Interviewer: The target is a tetratricopeptide repeat protein from Oscillatoriophycideae: MAACNNAETLAPNDLNIKDSRGLVRALTGDNKGAIEDFQAFIQGTNNREAEERRQSWINDLENNQNPFTSEELDKLKKESESN

The starting antibody Fv, with heavy (HC) and light (LC) chains each numbered sequentially, is: VH: EVQLQQSGPELVQPGASVKISCKTSGYDISLLVIHWVKQSHGKSLEWIGGIQPYNGKISYKQSFKDKATLTVDKSSSTAYMELNSLTSEDSAVYYCATKNGKYWGQGTLVTVSA VL: DILLTQSPAILSVSPGERVSFSCRASQSVSSFLHWFQQRINGSPRLLIEYATKSASGIPSRFSGSGSGTDFTLTINSVESEDIADYYCQQSYSDVETFGSGTKLEIK

Predicted complex (target, then binder):
Amino acid sequence: MAACNNAETLAPNDLNIKDSRGLVRALTGDNKGAIEDFQAFIQGTNNREAEERRQSWINDLENNQNPFTSEELDKLKKESESN
Amino acid sequence: EVQLQQSGPELVQPGASVKISCKTSGYDISLLVIHWVKQSHGKSLEWIGGIQPYNGKISYKQSFKDKATLTVDKSSSTAYMELNSLTSEDSAVYYCATKNGKYWGQGTLVTVSA
Amino acid sequence: DILLTQSPAILSVSPGERVSFSCRASQSVSSFLHWFQQRINGSPRLLIEYATKSASGIPSRFSGSGSGTDFTLTINSVESEDIADYYCQQSYSDVETFGSGTKLEIK
């Protein structure tokens, strides 16, 4: 198990950091910055559920709609607690 | 602003191997999914496989599992595809691209001489 | 693998005409269907992602519609620069696939 150039030596947290920053930006009124961060998250993952959710959030933000209902925020809090 | 710069054309003999590079600039390659695509002359696009550097997951089309090997060198911001045991059917232009084809390399022509 | 069937293989139209490209998937790909343009000697260029979303910098004459198994790319007023091959691609499956393409010719 030597150090190698596969993805395990790079921080998955950088992708999660873009996702978290996108959320904060959306909640604080920076829709353009949020969209950019969620688009960057999508570019780094093939998780279909996560991709579809972020694309849905992007669509809402582009239409000046708030994708972060109480239900969605509760869902995200639970996901954060499970790591 | 993401740019993918591929290595130059290759003329190789049957049975040899070739390693095509795809250098990423303007973005952190560890945050991208990189795909590889084959296009034989006059034919459509054929997906070869993709690599997710952040978790090391690699997916291949079944017909390429024993032909192609995908890797990423994060320190040089370069993705690689190695094609082994080349035959004339491997003569094609090969592209690298990011997820959903948002950005494409310029293509690398591989010609396997008889 | 998910088969993408593009029809017709060749479209021949005059400048200014409306043209539609069809892509049918062998099983649902939800909205994970993308459209590309490839001019002669060029790399593919993303036109439409997620069935309906225009990529950055794409002229407004290009639009996409559909979901599930039936998808359409439309050019509402064809220009001479639109001479190219057009491909659909699905990204729903871990093994992605392209359609066989439709060639657009301008009379």

Designer: All structures and binding effects here come from computational prediction, not laboratory measurement.

Interviewer: Does HC Gln52Arg/Asn55Tyr with LC Phe32Arg undermine the starting design?

Designer: Yes, predicted binding falls sharply, with no reliable pose. Originally, HC Gln52 hydrogen-bonds to the backbone of target Asn46, and LC Phe32 rests against target Arg48, Glu51 and Glu52. Either new arginine might disturb these contacts. The start remains the baseline.

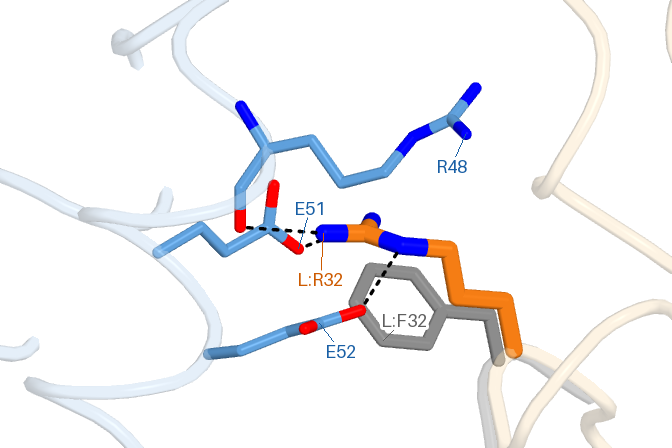
LC Phe32Arg beside target Arg48, Glu51 and Glu52, with the old side chain gray, the new orange and target residues blue. These views use one predicted model apiece and draw its polar contacts as dashes; only those that persist from model to model count as bonds in the text.

Interviewer: Does HC Tyr27Arg/Leu31Val improve, impair or maintain binding?

Designer: It is predicted to impair it. HC Arg27 gains a salt bridge to target Asp14, but HC Val31 lacks leucine's backbone hydrogen bond to target Gly44, and HC Tyr54 leaves target Leu15. The losses apparently outweigh the gain.

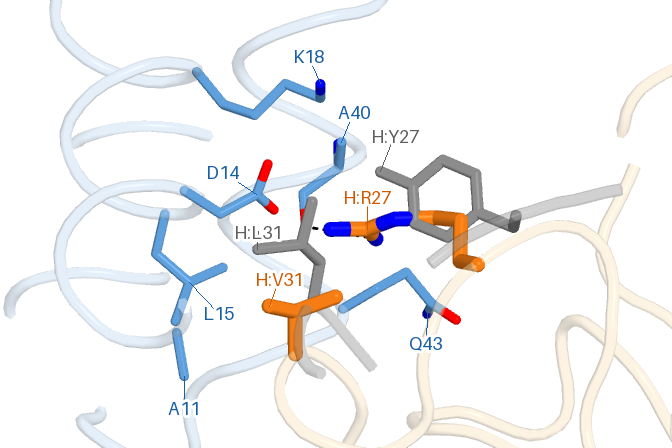
HC Tyr27Arg/Leu31Val near target Asp14, Leu15 and Ala40.

Interviewer: How would you classify HC Tyr27Phe/Asp28Ile/Pro53Gln/Tyr103Asn?

Designer: Strongly affinity-reducing in the model. Replacing HC Asp28 removes a like charge near target Asp14, yet no dependable pose emerges. The other positions make little contact, so the contacts don't explain this.

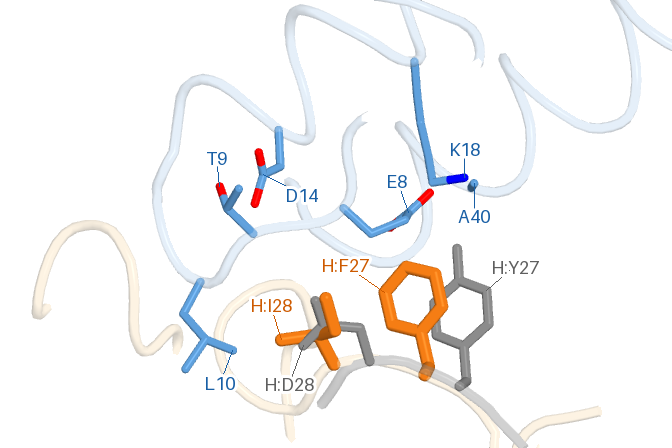
HC Tyr27Phe/Asp28Ile near target Asp14, Lys18 and Ala40.

Interviewer: How does HC Tyr27Trp/Lys99Leu compare with the baseline?

Designer: Its predicted affinity falls far short, and its placement is uncertain. HC Lys99 forms a salt bridge with target Glu51 and hydrogen bonds with target Gln43, Thr45 and Asn46. Leucine has no charged tip, a plausible cause.

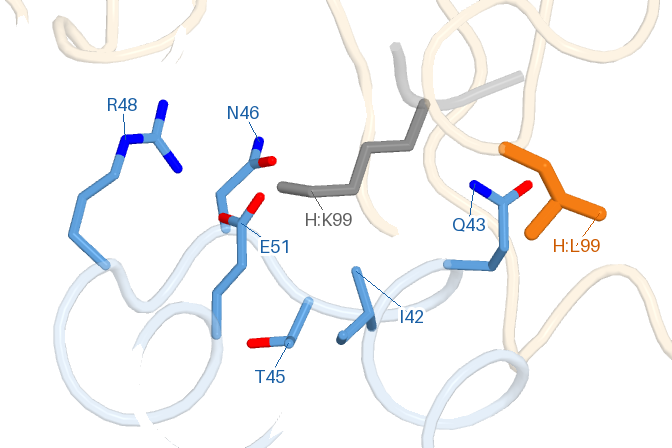
HC Lys99Leu overlaid on the earlier pose, near target Gln43, Thr45 and Glu51.

Interviewer: Does HC Ser30Tyr/Val33Pro/Tyr103Phe give the target a stronger partner?

Designer: No, a weaker one, as modelled. HC Tyr30 gains packing against target Leu10 and Ala11, but HC positions 33, 98 and 99 lose hydrogen bonds to target Gln43. Proline lacks a backbone amide hydrogen, which may unsettle that network.

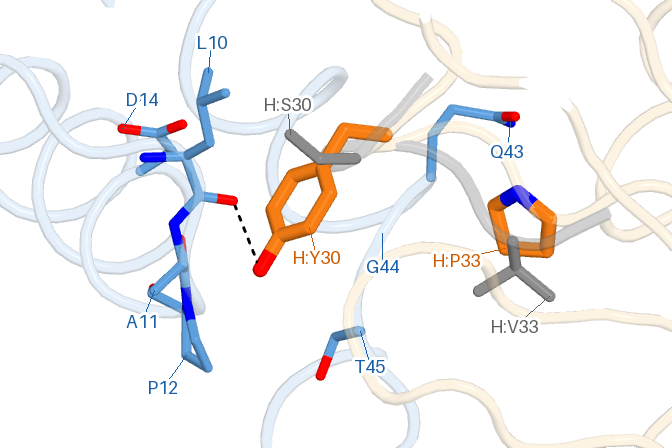
HC Ser30Tyr/Val33Pro near target Leu10, Ala11, Gln43 and Gly44.

Interviewer: Is HC Tyr27Phe with LC Tyr50Lys worse at binding?

Designer: Yes, it is predicted to be far worse, without a convincing pose. LC Tyr50 hydrogen-bonds to target Glu51 and lies against target Gln55. Lysine complements the acid's charge but may not replace the ring's packing.

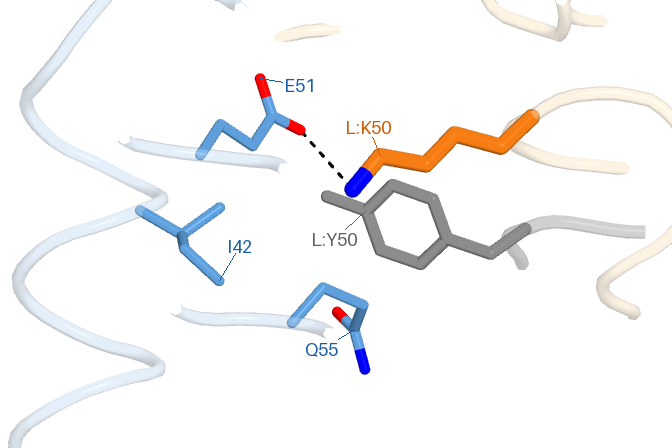
LC Tyr50Lys near target Ile42, Glu51 and Gln55.

Interviewer: Does HC Tyr27Arg/Leu32Pro/Thr98Phe with LC Phe32Tyr undermine the baseline?

Designer: Yes, severely, according to the model, which cannot place it reliably. Phenylalanine lacks the hydroxyl of HC Thr98, a hydrogen-bond partner of target Gln43, and proline could distort the first HC loop. Neither effect is isolated.

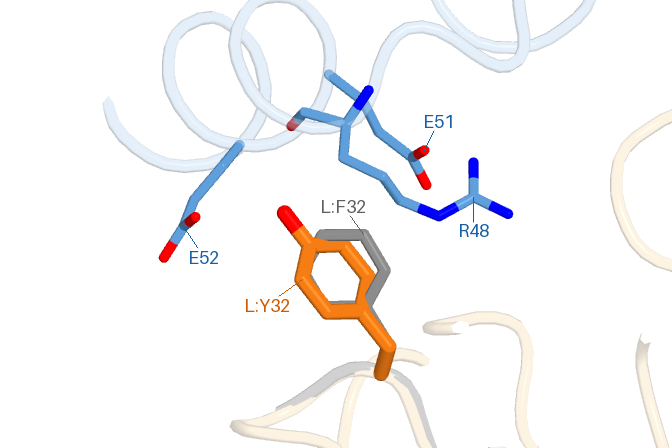
LC Phe32Tyr overlaid on the earlier pose, near target Arg48, Glu51 and Glu52.

Interviewer: Estimate the effect of HC Lys102Tyr with LC Tyr50Asn/Tyr92Glu.

Designer: Binding is expected to suffer greatly, and no clear pose forms. In the baseline, HC Lys102 leans on target Gln43, and the LC Tyr92 backbone bonds to target Arg48. LC position 50 again loses its ring beside target Glu51, though any of these substitutions could contribute.

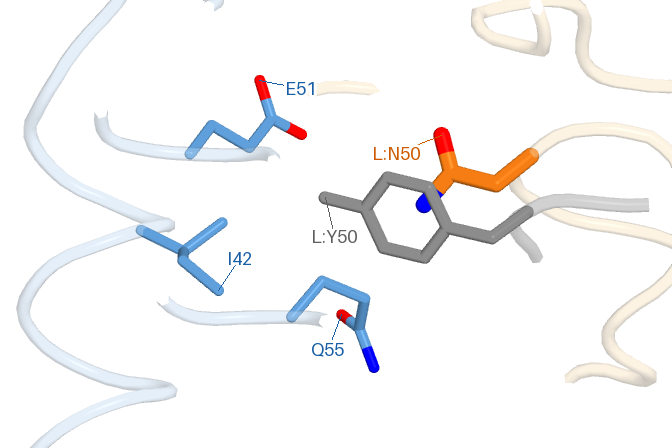
LC Tyr50Asn near target Ile42, Glu51 and Gln55.

Interviewer: Is LC Phe32Asn/Tyr92Arg affinity-enhancing, affinity-reducing or neutral?

Designer: About neutral, by prediction. LC Asn32 gives up the ring's packing and only grazes target Glu51. New salt bridges may compensate, joining LC Arg92 to target Glu52 and LC Glu96 to target Arg48. The start is still the baseline.

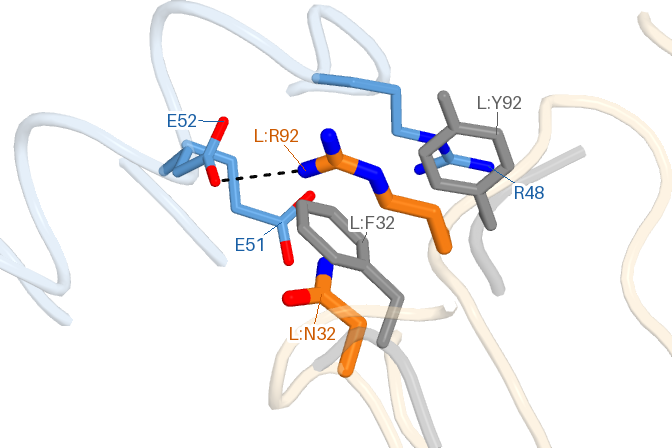
LC Phe32Asn/Tyr92Arg near target Arg48, Glu51 and Glu52.

Interviewer: How does HC Gln52Met/Lys99Tyr with LC Ser30Phe/Tyr50Phe compare?

Designer: It falls far short in computed affinity, with no trustworthy pose. Both the HC Lys99 charge and the LC Tyr50 hydroxyl disappear, probably depriving target Glu51 of its polar partners.

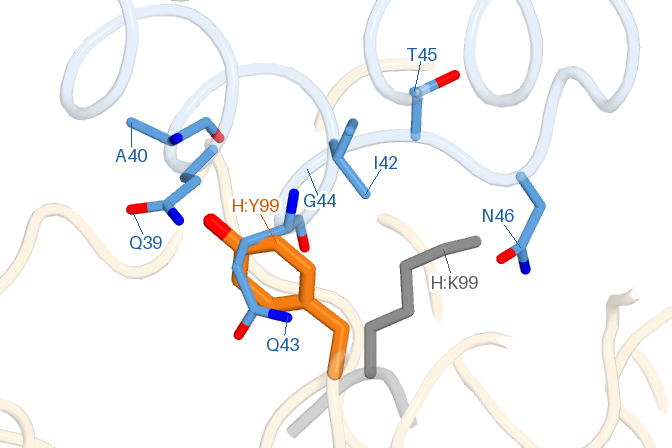
HC Lys99Tyr overlaid on the earlier pose, near target Ile42, Gln43 and Asn46.

Interviewer: Does HC Lys57Glu with LC Lys53Asn make a stronger partner?

Designer: Yes, a stronger predicted partner, which becomes the baseline. LC Asn53 keeps a hydrogen bond to target Asn59 and replaces the salt bridge to target Glu62 with a hydrogen bond. HC Glu57 now brushes target Asn46, and HC Asn100 gains a bond to target Glu51. Neither substitution can be credited alone.

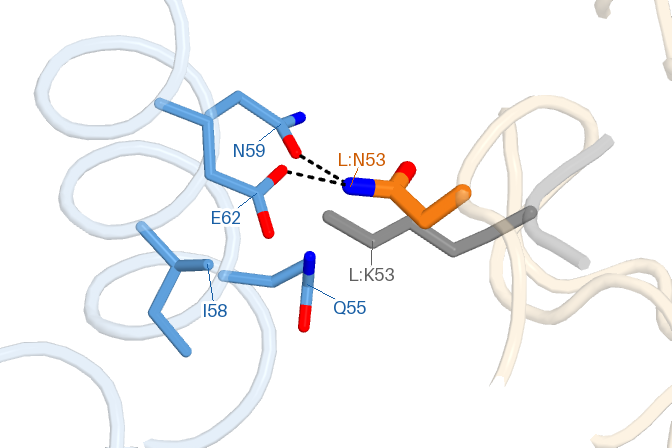
LC Lys53Asn near target Asn59 and Glu62.

Interviewer: Is HC Val33Ala with LC Tyr92Asp worse than this new baseline?

Designer: Yes, far worse in the prediction. HC Ala33 keeps the backbone bond to target Gln43 but loses packing against target Gly44 and Asn46, while HC Leu31 loses its bond to that glycine. Valine's bulk may brace the loop. LC Asp92 also loses packing against target Arg48, retaining the backbone bond.

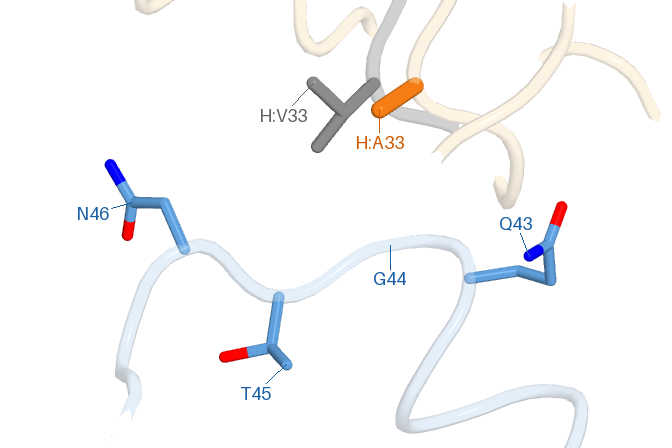
HC Val33Ala near target Gln43, Gly44 and Asn46.

Interviewer: Does HC Val33Gly with LC Ser30Tyr undermine the baseline?

Designer: Yes, modelled binding drops steeply and the pose is unresolved. Glycine removes the side chain that meets target Gly44 and Asn46, and may loosen the loop. LC Ser30 only skims target Glu52, though tyrosine there could interfere too.

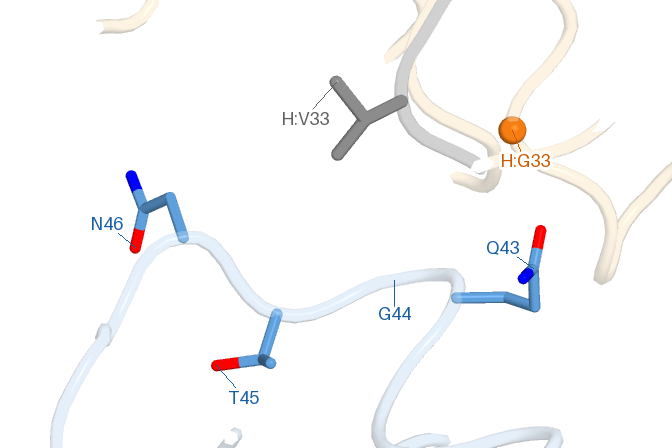
HC Val33Gly near target Gln43, Gly44 and Asn46.

Interviewer: What is your estimate for HC Gln52Leu/Gly56Asn with LC Tyr92Asp?

Designer: It is expected to improve binding, and all three carry forward. HC Leu52 gives up hydrogen bonds to target Gly44 and Asn46, HC Asn56 makes no lasting contact, and LC Asp92 adds a salt bridge to target Arg48. That pairing may help, but the same aspartate forms no bridge alongside HC Val33Ala, so context seems to matter.

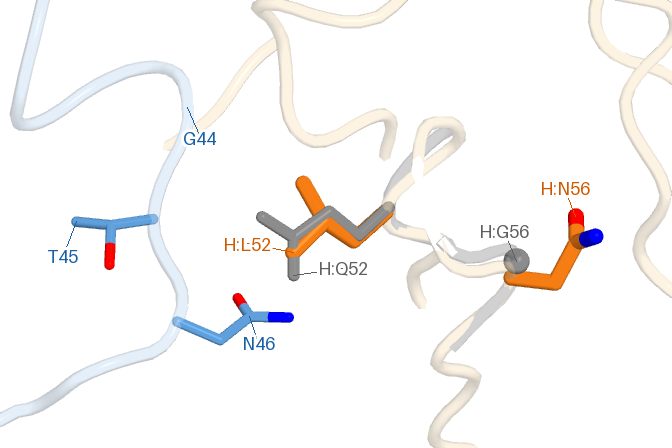
HC Gln52Leu/Gly56Asn near target Gly44, Thr45 and Asn46.

Interviewer: Classify HC Lys99Tyr with LC Phe32Asp.

Designer: Strongly affinity-reducing, as computed, with no settled pose. The lysine that pairs with target Glu51 is gone, and LC Asp32 would bring negative charge toward target Glu51 and Glu52, probably causing repulsion.

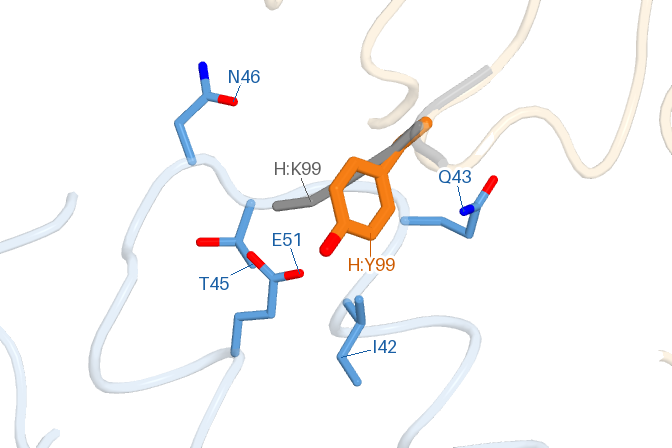
HC Lys99Tyr overlaid on the earlier pose, near target Gln43, Thr45 and Glu51.

Interviewer: How does HC Tyr27Asp/Leu31His/Lys99His with LC Phe32His compare with the baseline?

Designer: Predicted affinity falls far short, and no credible pose appears. Mostly uncharged histidine is probably a poor replacement for HC Lys99 opposite target Glu51. The packing of HC Leu31 against target Pro12, Asp14 and Leu15 may also suffer.

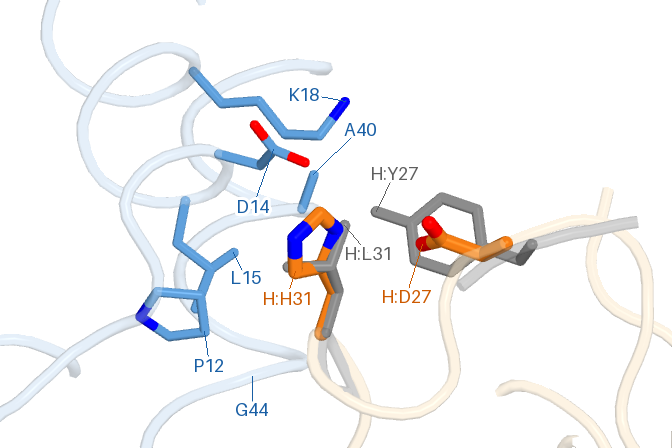
HC Tyr27Asp/Leu31His overlaid on the earlier pose, near target Asp14, Leu15 and Gly44.

Interviewer: Does HC Pro53Val/Tyr54Ser with LC Ser31Gln/Asn53Ser offer a stronger partner?

Designer: Yes, the model predicts so, and these are kept. LC Ser53 bonds to target Glu62 but no longer to target Asn59, and LC Gln31 lightly meets target Glu52, Gln55 and Asn59. HC Val53 has no steady contact, and HC Ser54 loses tyrosine's contacts with target Leu10 through Pro12. These changes don't readily explain the gain.

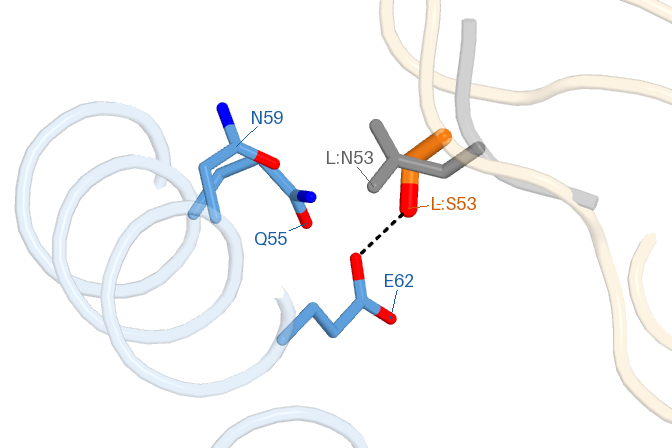
LC Asn53Ser near target Gln55, Asn59 and Glu62.

Interviewer: Which design is best overall?

Designer: The one carrying HC Gln52Leu/Pro53Val/Tyr54Ser/Gly56Asn/Lys57Glu and LC Ser31Gln/Lys53Ser/Tyr92Asp. It is predicted to bind far better than the start, with a confidently modelled interface: VH: EVQLQQSGPELVQPGASVKISCKTSGYDISLLVIHWVKQSHGKSLEWIGGILVSNNEISYKQSFKDKATLTVDKSSSTAYMELNSLTSEDSAVYYCATKNGKYWGQGTLVTVSA VL: DILLTQSPAILSVSPGERVSFSCRASQSVSQFLHWFQQRINGSPRLLIEYATSSASGIPSRFSGSGSGTDFTLTINSVESEDIADYYCQQSDSDVETFGSGTKLEIK

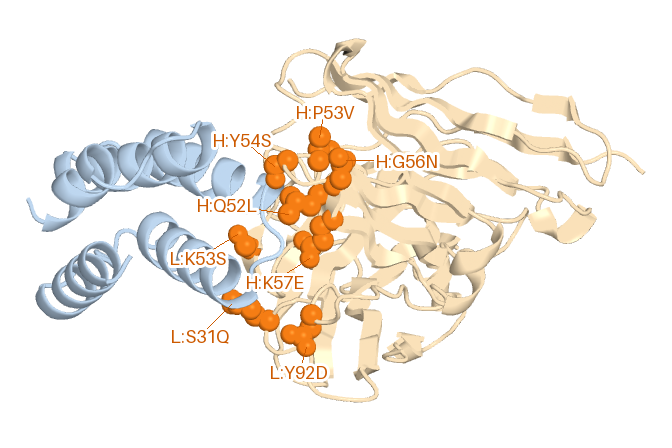
The whole final complex, with the target pale blue, the binder pale orange and side chains differing from the start as orange spheres.

Interviewer: What does this target want from a binder?

Designer: The predictions favor a close fit around target Gln43 and Gly44, with backbone bonds and aliphatic packing from HC Leu31 and HC Val33, and a hydrogen bond from HC Thr98. They favor a positive HC Lys99 and an aromatic, hydroxyl-bearing LC Tyr50 at target Glu51. Small polar residues at LC position 53 suit target Glu62, and an acidic loop suits target Arg48, which finally bonds to the LC Asp92 backbone and forms its salt bridge with LC Asp94. LC Phe32 supplies packing, though its loss is tolerated in LC Phe32Asn/Tyr92Arg.

They argue against replacing HC Lys99 or LC Tyr50, or putting alanine, glycine or proline at HC position 33. Because every step combines substitutions, these individual preferences remain inferences.